Scientist: The target is a Sphingobacteriaceae glycosyltransferase involved in cell wall biosynthesis: MKRYILSIITVNLNNREGLERTIASVVSQNTNVDYEYIVIDGQSDDGSLAVIKKYSDRLTYWVSESDEGVYDAMNKGIRAASGDYLLFLNSGDILTDTTVLGDVFKKLDGTDVVYGDIYFNYGTYQERYYYPRELSFQFFCEKSLGHPATFIRRELFFKYGLYDLSYPIAADWVFFSRVICKYNVTTKHVPVAISIFDMKGMSNDPSNKQRIADERNRFLSAEFSVFMVDYRAYKRIQDELSRIKSSKAYRWLRTLGVKKFKD

The starting design is an 85-residue minibinder: MSRRSRSRRRLAFLRRKIVALRNQLAYLKEDGEGSESDIRPLERQIEYLERVLDEGPDMSEEDADIIDKHMDFENGYYPFRSRRY

Folding the sequences together gives this model.
């Protein structure tokens, strides 16, 4: 049975145009990288199946069937995958250029989580987000890794569990926070922009923000409650310092060049 | 949230972000580890944000939406794109 270094997993539900862009970006890679490409469709009814069939000779595996959410579809992909590393590139996201997989392939060296940078595409404006070289618990309290820019050793899902469906929005953040902060798996940043994330289709709906916050707080309370004591103390001190630095007295001292307050 | 309050938050965010990005740009250029492919996107990013800041409250609805999404990301509402959201 053929063994792959990398499996790319695309999940899709009723995003025909996004799916085609995603598949085109993967199949257009000009590289000798030997990778598996898996497409998991949630029984779409918008013509997505026609796109999948059009590219079927370029896919290693695909299925179209109902699912219980985006992370259920991703878990189906994990169970079907045979690569040493997994990359999730969902419909609407694309690889940065035709050579990016070749550029990163050498960096897939047994490190548990290999993460690069991501482009956020806002339409007329595109931003490269530079992830830090070192990750911390504070980082995960405030942010997350770019899921479509993160190569995950497949074994981690079988050692520490698949995506947790009780977190329908934040399961990827839950997974990363758990394996990195609790189980201390190895991590490595690569200074390469891996993928372009489509921000134009994102909603500014306040109810989505609250749902994300509720899931993150539920997880942190359940699994990191003792660490949250120290994190909250840190944030209180940081906020007080920020208030001091924004005061008229402090800014006046900086204006006069008093060295003690210049940092 | 009122229109004036949102506008003030956008402008404050723009000022902070531009400073942070200029500091990162200076680091990449001075340290010599930044390639042209690392530096050019950052320069374009700064140029865009400076133009929007200069327009201030008169920024287009498209630009305002972009800035709002930036603010959401930086405030920990990182972009999860669920297929169903």
């Amino acid at each position: 049975m053929k063994r792959y270094i990398l499996s790319i997993i695309t999940v899709n539900l009723n995003n025909r145009e996004g799916l085609e862009r995603t598949i085109a970006s993967v199949v257009s890679q000009n590289t000798n990288v030997d990778y598996e490409y898996i497409v998991i469709d949630g029984q779409s009814d918008d013509g997505s199946l026609a796109v999948i069939k059009k590219y079927s000779d370029r896919l290693t595996y695909w299925v179209s069937e109902s699912d219980e959410g985006v992370y259920d579809a991703m878990n189906k992909g994990i169970r079907a995958a045979s690569g040493d590393y997994l990359l999730f590139l969902n419909s609407g996201d694309i690889l940065t250029d035709t050579t990016v997989l070749g550029d990163v392939f050498k960096k897939l060296d047994g490190t548990d989580v290999v993460y690069g940078d991501i482009y956020f595409n806002y339409g007329t404006y595109q931003e490269r987000y530079y992830y830090p070289r070192e990750l911390s618990f504070q980082f995960f309290c405030e942010k997350s890794l770019g899921h479509p820019a993160t190569f995950i050793r497949r074994e981690l899902f079988f050692k520490y569990g698949l995506y947790d469906l009780s977190y329908p929005i934040a399961a990827d953040w839950v997974f990363f926070s758990r394996v990195i902060c609790k189980y201390n798996v190895t991590t490595k940043h690569v200074p390469v922009a891996i993928s372009i994330f489509d921000m134009k289709g994102m909603s500014n709906d306040p109810s989505n923000k609250q749902r994300i916050a509720d899931e993150r707080n539920r997880f942190l309370s359940a699994e990191f409650s003792v660490f949250m004591v120290d994190y909250r103390a840190y944030k209180r001190i940081q906020d007080e310092l920020s208030r001091i630095k924004s005061s008229k007295a402090y800014r006046w001292l900086r204006t006069l060049g008093v060295k003690k307050f210049k940092d | 949230m009122s229109r004036r309050s949102r506008s003030r938050r956008r402008l404050a965010f723009l000022r902070r972000k531009i400073v942070a990005l200029r500091n990162q740009l200076a680091y990449l250029k001075e340290d010599g580890e930044g390639s042209e492919s690392d530096i050019r996107p950052l320069e374009r990013q700064i140029e865009y944000l400076e133009r929007v800041l200069d327009e201030g409250p008169d920024m287009s609805e498209e630009d305002a939406d972009i800035i709002d999404k930036h603010m959401d990301f930086e405030n920990g509402y990182y972009p999860f794109r669920s297929r169903r959201y």

How does it sit?

Colleague: Every structure and binding verdict here comes from computation, not experiment. The binder's three helices gather around the target's Phe120 to Tyr130 stretch, rich in aromatic rings. Binder Lys17 and Asp38 form salt bridges there with target Glu127 and Arg128, respectively. The binder's tail, Tyr77 to Tyr85, reaches across target Phe197 and Met202 toward Val11 and Val70. This design is our reference until a step beats it.

Scientist: I only have budget for variants that improve binding. Does R83K qualify?

Colleague: It doesn't; predicted binding is flat. In the tail, Arg83 rests against target Val11, Asn12 and Val70 and hydrogen-bonds to the Asn12 backbone. Lysine keeps the charge but finds no lasting partner. Gains elsewhere, including binder Tyr85 against target Ala73, may compensate.

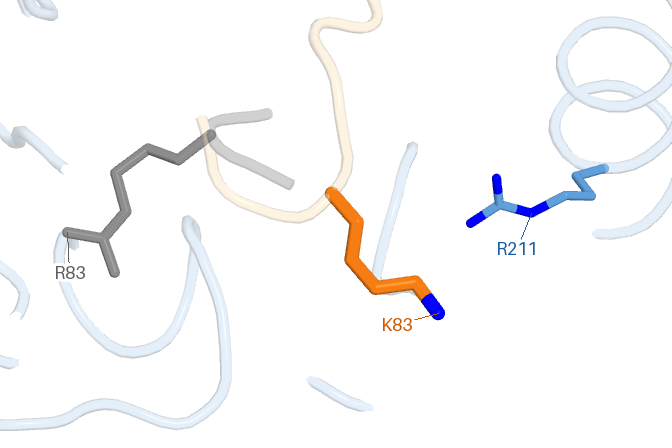
R83K near target Arg211, with the old binder overlaid on the new pose, the old side chain gray, the new one orange and target residues blue. Dashes in these pictures mark polar contacts in a single prediction; only those that persist from model to model count as bonds in the text.

Scientist: In which direction do Q24R, D65L and D68H together push binding?

Colleague: Nowhere; the prediction stays put. Position 24 in helix 1 lies against target Tyr130 either way. In helix 3, Leu65 replaces a hydrogen bond to target Asn204 with simple packing, and neither residue at 68 engages the target steadily.

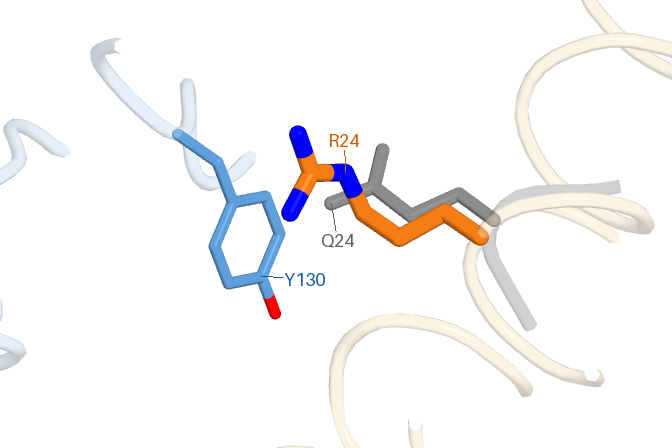
Q24R beside target Tyr130.

Scientist: I'm deciding whether to order the variant with D38E, Q45E and Y48H. Does it bind better or worse than the reference?

Colleague: Worse; predicted binding drops. All three sit in helix 2, where Asp38 holds target Arg128 and the Tyr130 backbone, Gln45 meets target Tyr125 and Glu127, and Tyr48 leans on that same Tyr125. The variant can't be placed reliably, so its contacts are unknown. An acid near target Glu127 might be repelled, but no single mutation can be blamed.

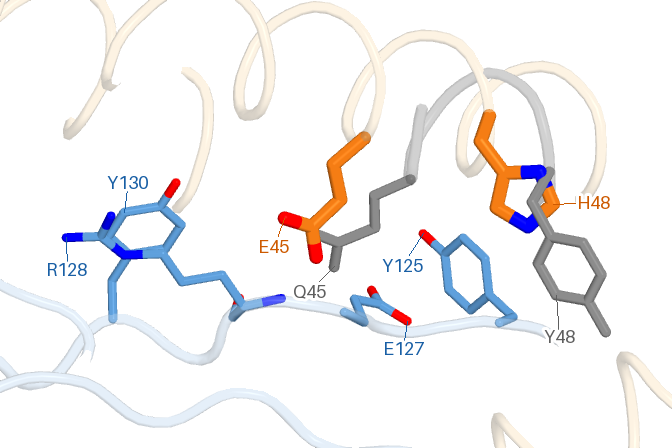
Q45E and Y48H with target Tyr125, Glu127, Arg128 and Tyr130.

Scientist: Is S82F an improvement over the reference?

Colleague: No, it's predicted to be on par. The tail's Ser82 only grazes target Val70, and phenylalanine makes no stable contact. A large ring presumably adds little without a surface to settle on.

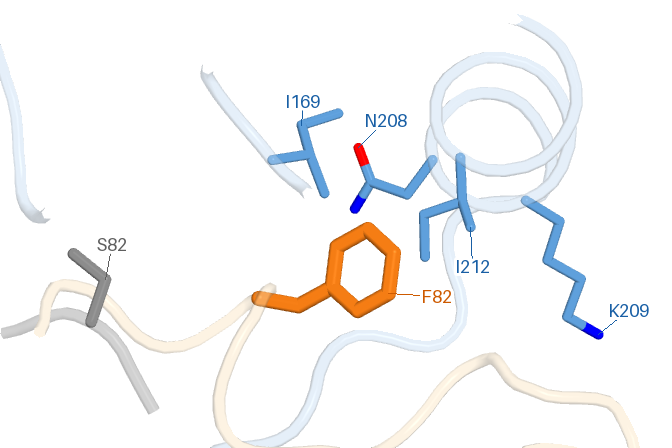
S82F with target Ile169, Asn208, Lys209 and Ile212, the old binder overlaid on the new pose.

Scientist: Does Q24I earn a place in my budget?

Colleague: It doesn't; modelled binding is flat. Isoleucine lies against target Tyr130 as glutamine did. Binder Leu21 joins it there, but binder Asp38 loses its backbone hydrogen bond to that tyrosine, and binder Phe80 leaves target Ile169. The changes may cancel.

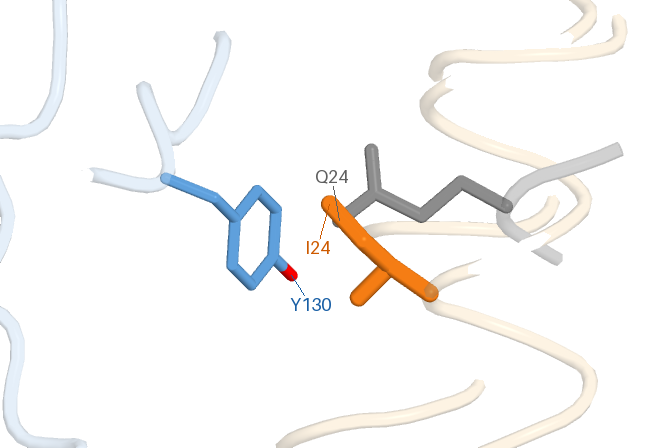
Q24I beside target Tyr130.

Scientist: Which way does S82K push binding?

Colleague: Nowhere, by the prediction. This tail position trades a faint touch on target Val70 for one on Met202, and the new charge finds no salt bridge. Binder Pro79 also slips off target Phe197 and Met199, at no evident cost.

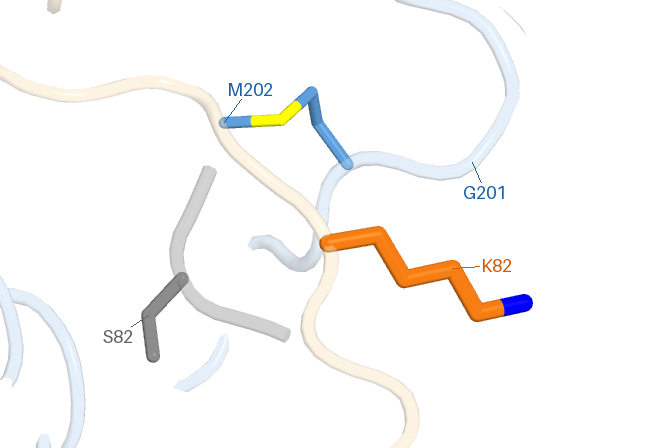
S82K with target Gly201 and Met202, the old binder overlaid on the new pose.

Scientist: If I order Q45K, should I expect better or worse binding?

Colleague: Neither; it's computed to be about the same. In helix 2, Lys45 gives up glutamine's contact with target Tyr125 and forms a salt bridge with target Glu127. Binder Lys17 loses its own bridge to that glutamate, so one lysine seems simply to replace another.

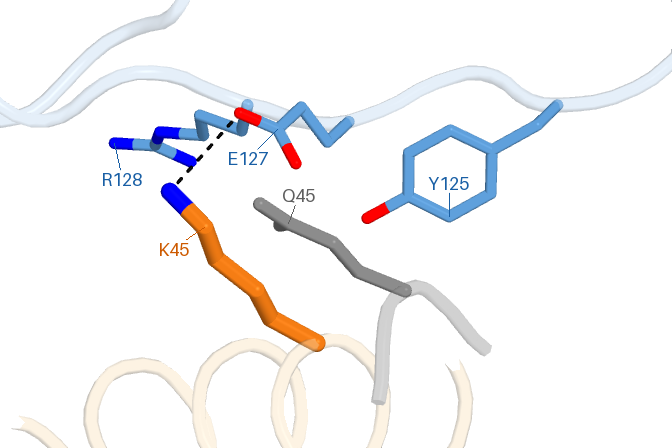
Q45K with target Tyr125, Glu127 and Arg128.

Scientist: Is the combination of Q45F, F73I and R83Y an improvement?

Colleague: No, predicted binding is on par. Binder Phe45 keeps target Glu127 but not Tyr125. In helix 3, Ile73 covers target Phe120 and Tyr129 as phenylalanine did, while the tail's Tyr83 loses arginine's contacts. Binder Gln24 and Asp38 also let go of the target. The contacts don't explain why these losses cost so little.

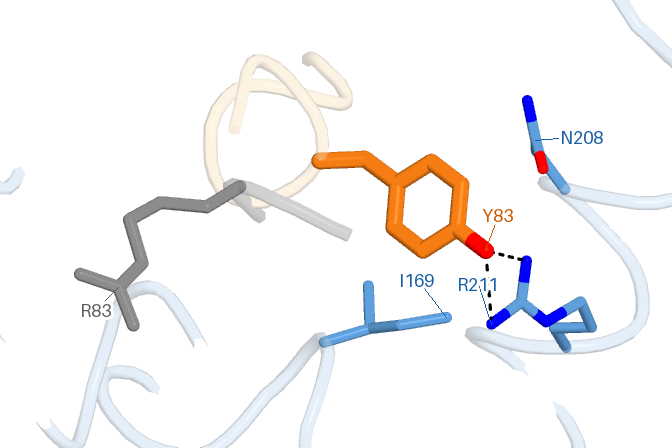
R83Y with target Ile169, Asn208 and Arg211, the old binder overlaid on the new pose.

Scientist: Do K17R, F73Q and P79I together qualify for my budget?

Colleague: They don't; expected binding is flat. Binder Arg17 preserves the bridge to target Glu127, binder Gln73 keeps target Phe120 but loses Tyr129, and tail position 79 moves from target Phe197, Met199 and Met202 to Ser144. Other contacts come and go, apparently evening things out.

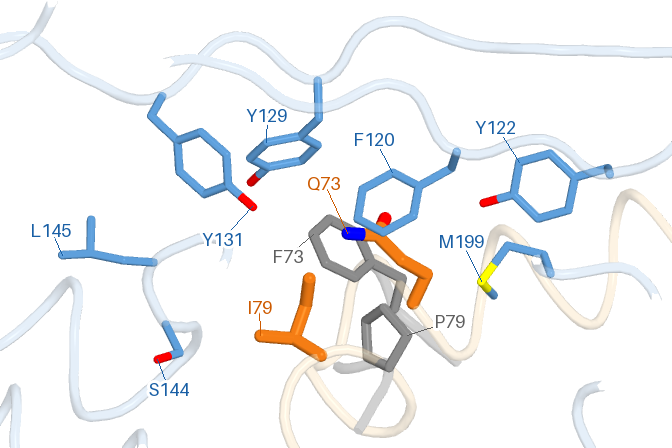
P79I and F73Q with target Phe120, Tyr122, Tyr129, Ser144 and Met199.

Scientist: In which direction does L49S push binding?

Colleague: Upward, by a large predicted margin, making this the new reference. Leu49 in helix 2 only brushes target Tyr125, and serine has no steady contact, but the pose shifts. Binder Gln45 and Tyr78 gain hydrogen bonds to the backbones of target Arg128 and Leu145, respectively, and binder Arg84 meets target Asn15. Meanwhile, binder Gln45 leaves target Tyr125, and binder His70 leaves target Tyr122.

The benefit looks indirect: a smaller, polar residue may let the binder settle differently. The Gln45 bond also appears in steps with flat outcomes, so it is unlikely to be the whole reason.

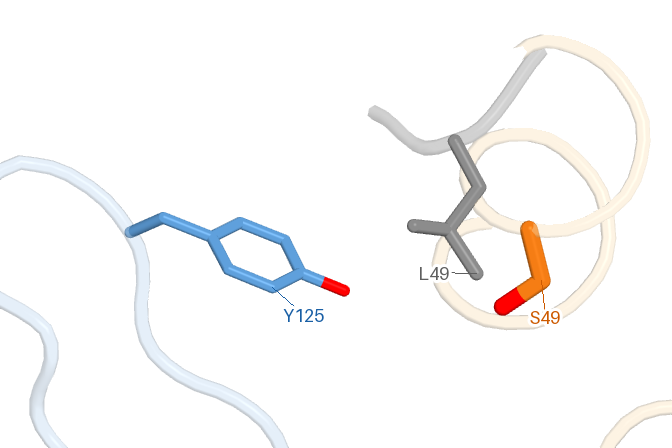
L49S beside target Tyr125.

Scientist: I'm considering ordering R81G on top of that. Better or worse?

Colleague: Better; predicted binding improves, and this becomes the reference. The tail's Arg81 has a salt bridge with target Asp93 and lies against Phe197 and Gly201, whereas glycine just skims target Tyr71 and Asp172. The pose shifts again: binder His70 regains target Tyr122 and binder Phe80 reaches target His147, while contacts with target Arg133, the Leu145 backbone and Asn15 are lost. Glycine allows backbone shapes that other residues resist, which may help the tail fit.

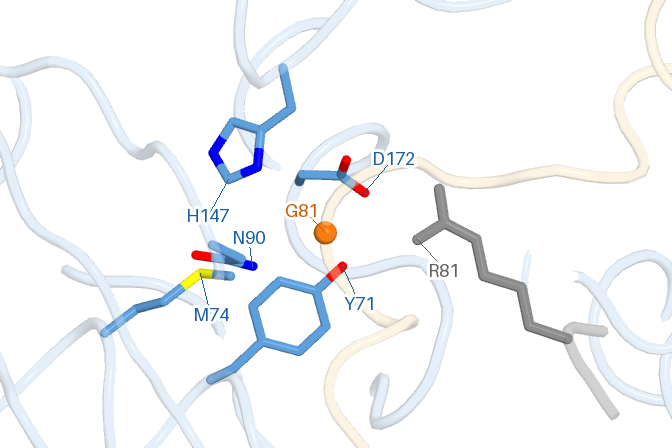
R81G with target Tyr71, Met74, Asn90, His147 and Asp172, the old binder overlaid on the new pose.

Scientist: Is R83F an improvement over this reference?

Colleague: No, it's modelled as on par. Binder Arg83 now lies against target Phe197 and Met202, and phenylalanine does likewise. That greasy surface seems to accept a ring about as well as arginine's long chain.

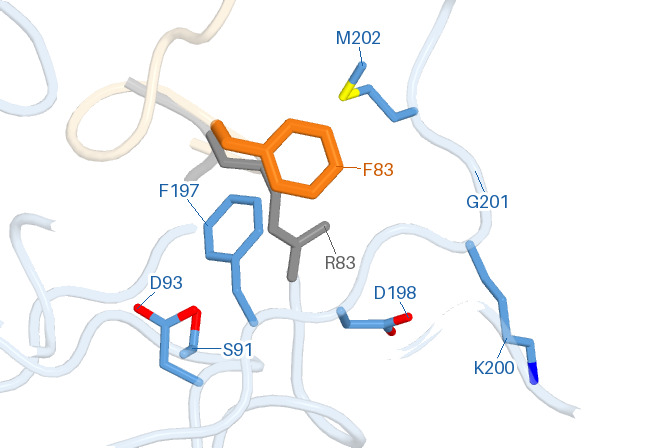
R83F with target Asp93, Phe197, Gly201 and Met202.

Scientist: Does the variant with D38E, S49N and H70Q qualify for my budget?

Colleague: It qualifies; predicted binding goes up, and all three mutations join the reference. In helix 2, the longer Glu38 keeps the backbone hydrogen bond with target Tyr130 and reaches Pro191, but loses the bridge to Arg128. Binder Asn49 lightly touches target Tyr125 and Glu127. In helix 3, Gln70 still rests on target Tyr122 and hydrogen-bonds to Glu127, dropping histidine's bond to the former and packing on the latter.

The contacts don't single out a cause. D38E also belongs to the earlier combination that fares worse, a reminder that a group's outcome doesn't tell us about each member.

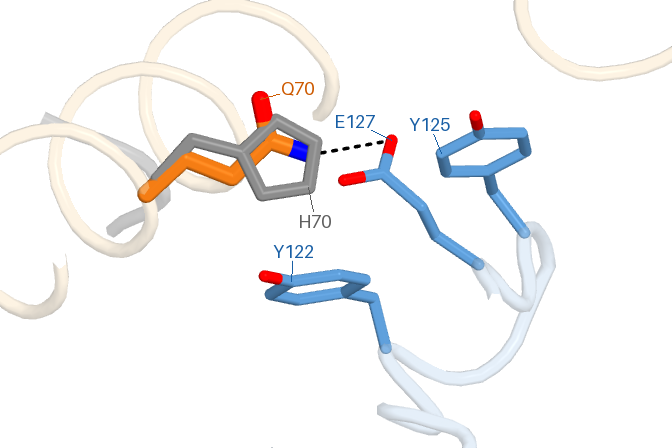
H70Q with target Tyr122, Tyr125 and Glu127.

Scientist: Which way does Y85M push binding?

Colleague: Nowhere; computed binding stays put. At the tail's tip, Tyr85 nestles among target Val11, Asn12, Leu13, Gly69 and Val70 and hydrogen-bonds to Asp67. Methionine holds none of these, but binder Arg84 picks up target Leu13 and a salt bridge with Asp67, possibly covering the loss.

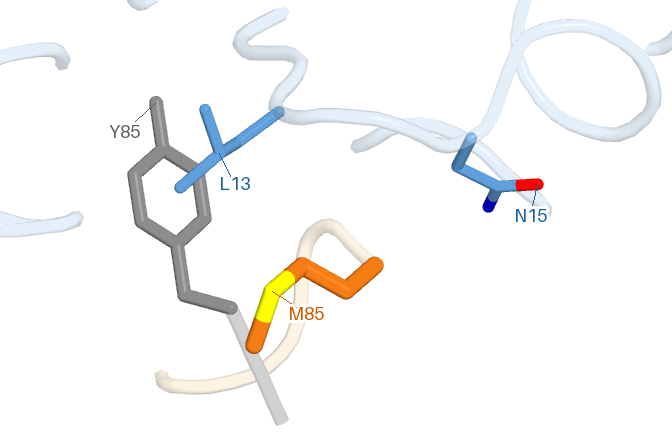
Y85M with target Leu13 and Asn15, the old binder overlaid on the new pose.

Scientist: Which design comes out best overall?

Colleague: The one carrying D38E, L49N (by way of serine), H70Q and R81G: MSRRSRSRRRLAFLRRKIVALRNQLAYLKEDGEGSESEIRPLERQIEYNERVLDEGPDMSEEDADIIDKQMDFENGYYPFGSRRY

It is predicted to bind far better than the start, and its interface is modelled with confidence.

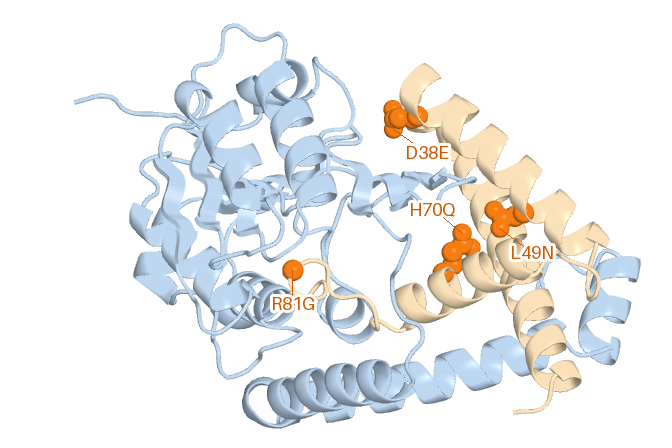
The final complex, with the target pale blue, the binder pale orange and side chains that differ from the start as orange spheres.

Scientist: So what does this target want from a binder?

Colleague: The predictions favor helices that cover its aromatic stretch with bulky side chains: binder Leu42 on target Tyr130, binder Tyr48 and Ile66 on target Tyr125, and binder Phe73 on target Phe120 and Tyr129. Complementary charges surround these, with binder Lys17, Asp72 and Glu74 pairing with target Glu127, Lys209 and Lys143, respectively. Binder Glu38, Gln45, Lys69 and Gln70 combine packing with hydrogen bonds. Many of these positions are never varied alone, so their roles are read from the structure.

In the tail, the favored design seats Phe80 among target Ile118, Phe120, His147 and Phe197, and Tyr85 by target Val11 and Val70, though that tyrosine is replaceable. The clearest preferences are for a small polar residue at binder position 49 and glycine at 81, both probably acting through the pose.

The predictions give no reason to add bulk or positive charge at binder position 82, to swap residues at 24 or 83, or to offer target Glu127 a second lysine. They disfavor combining D38E, Q45E and Y48H, so the safer choice is to keep a neutral glutamine at binder position 45 and tyrosine at 48.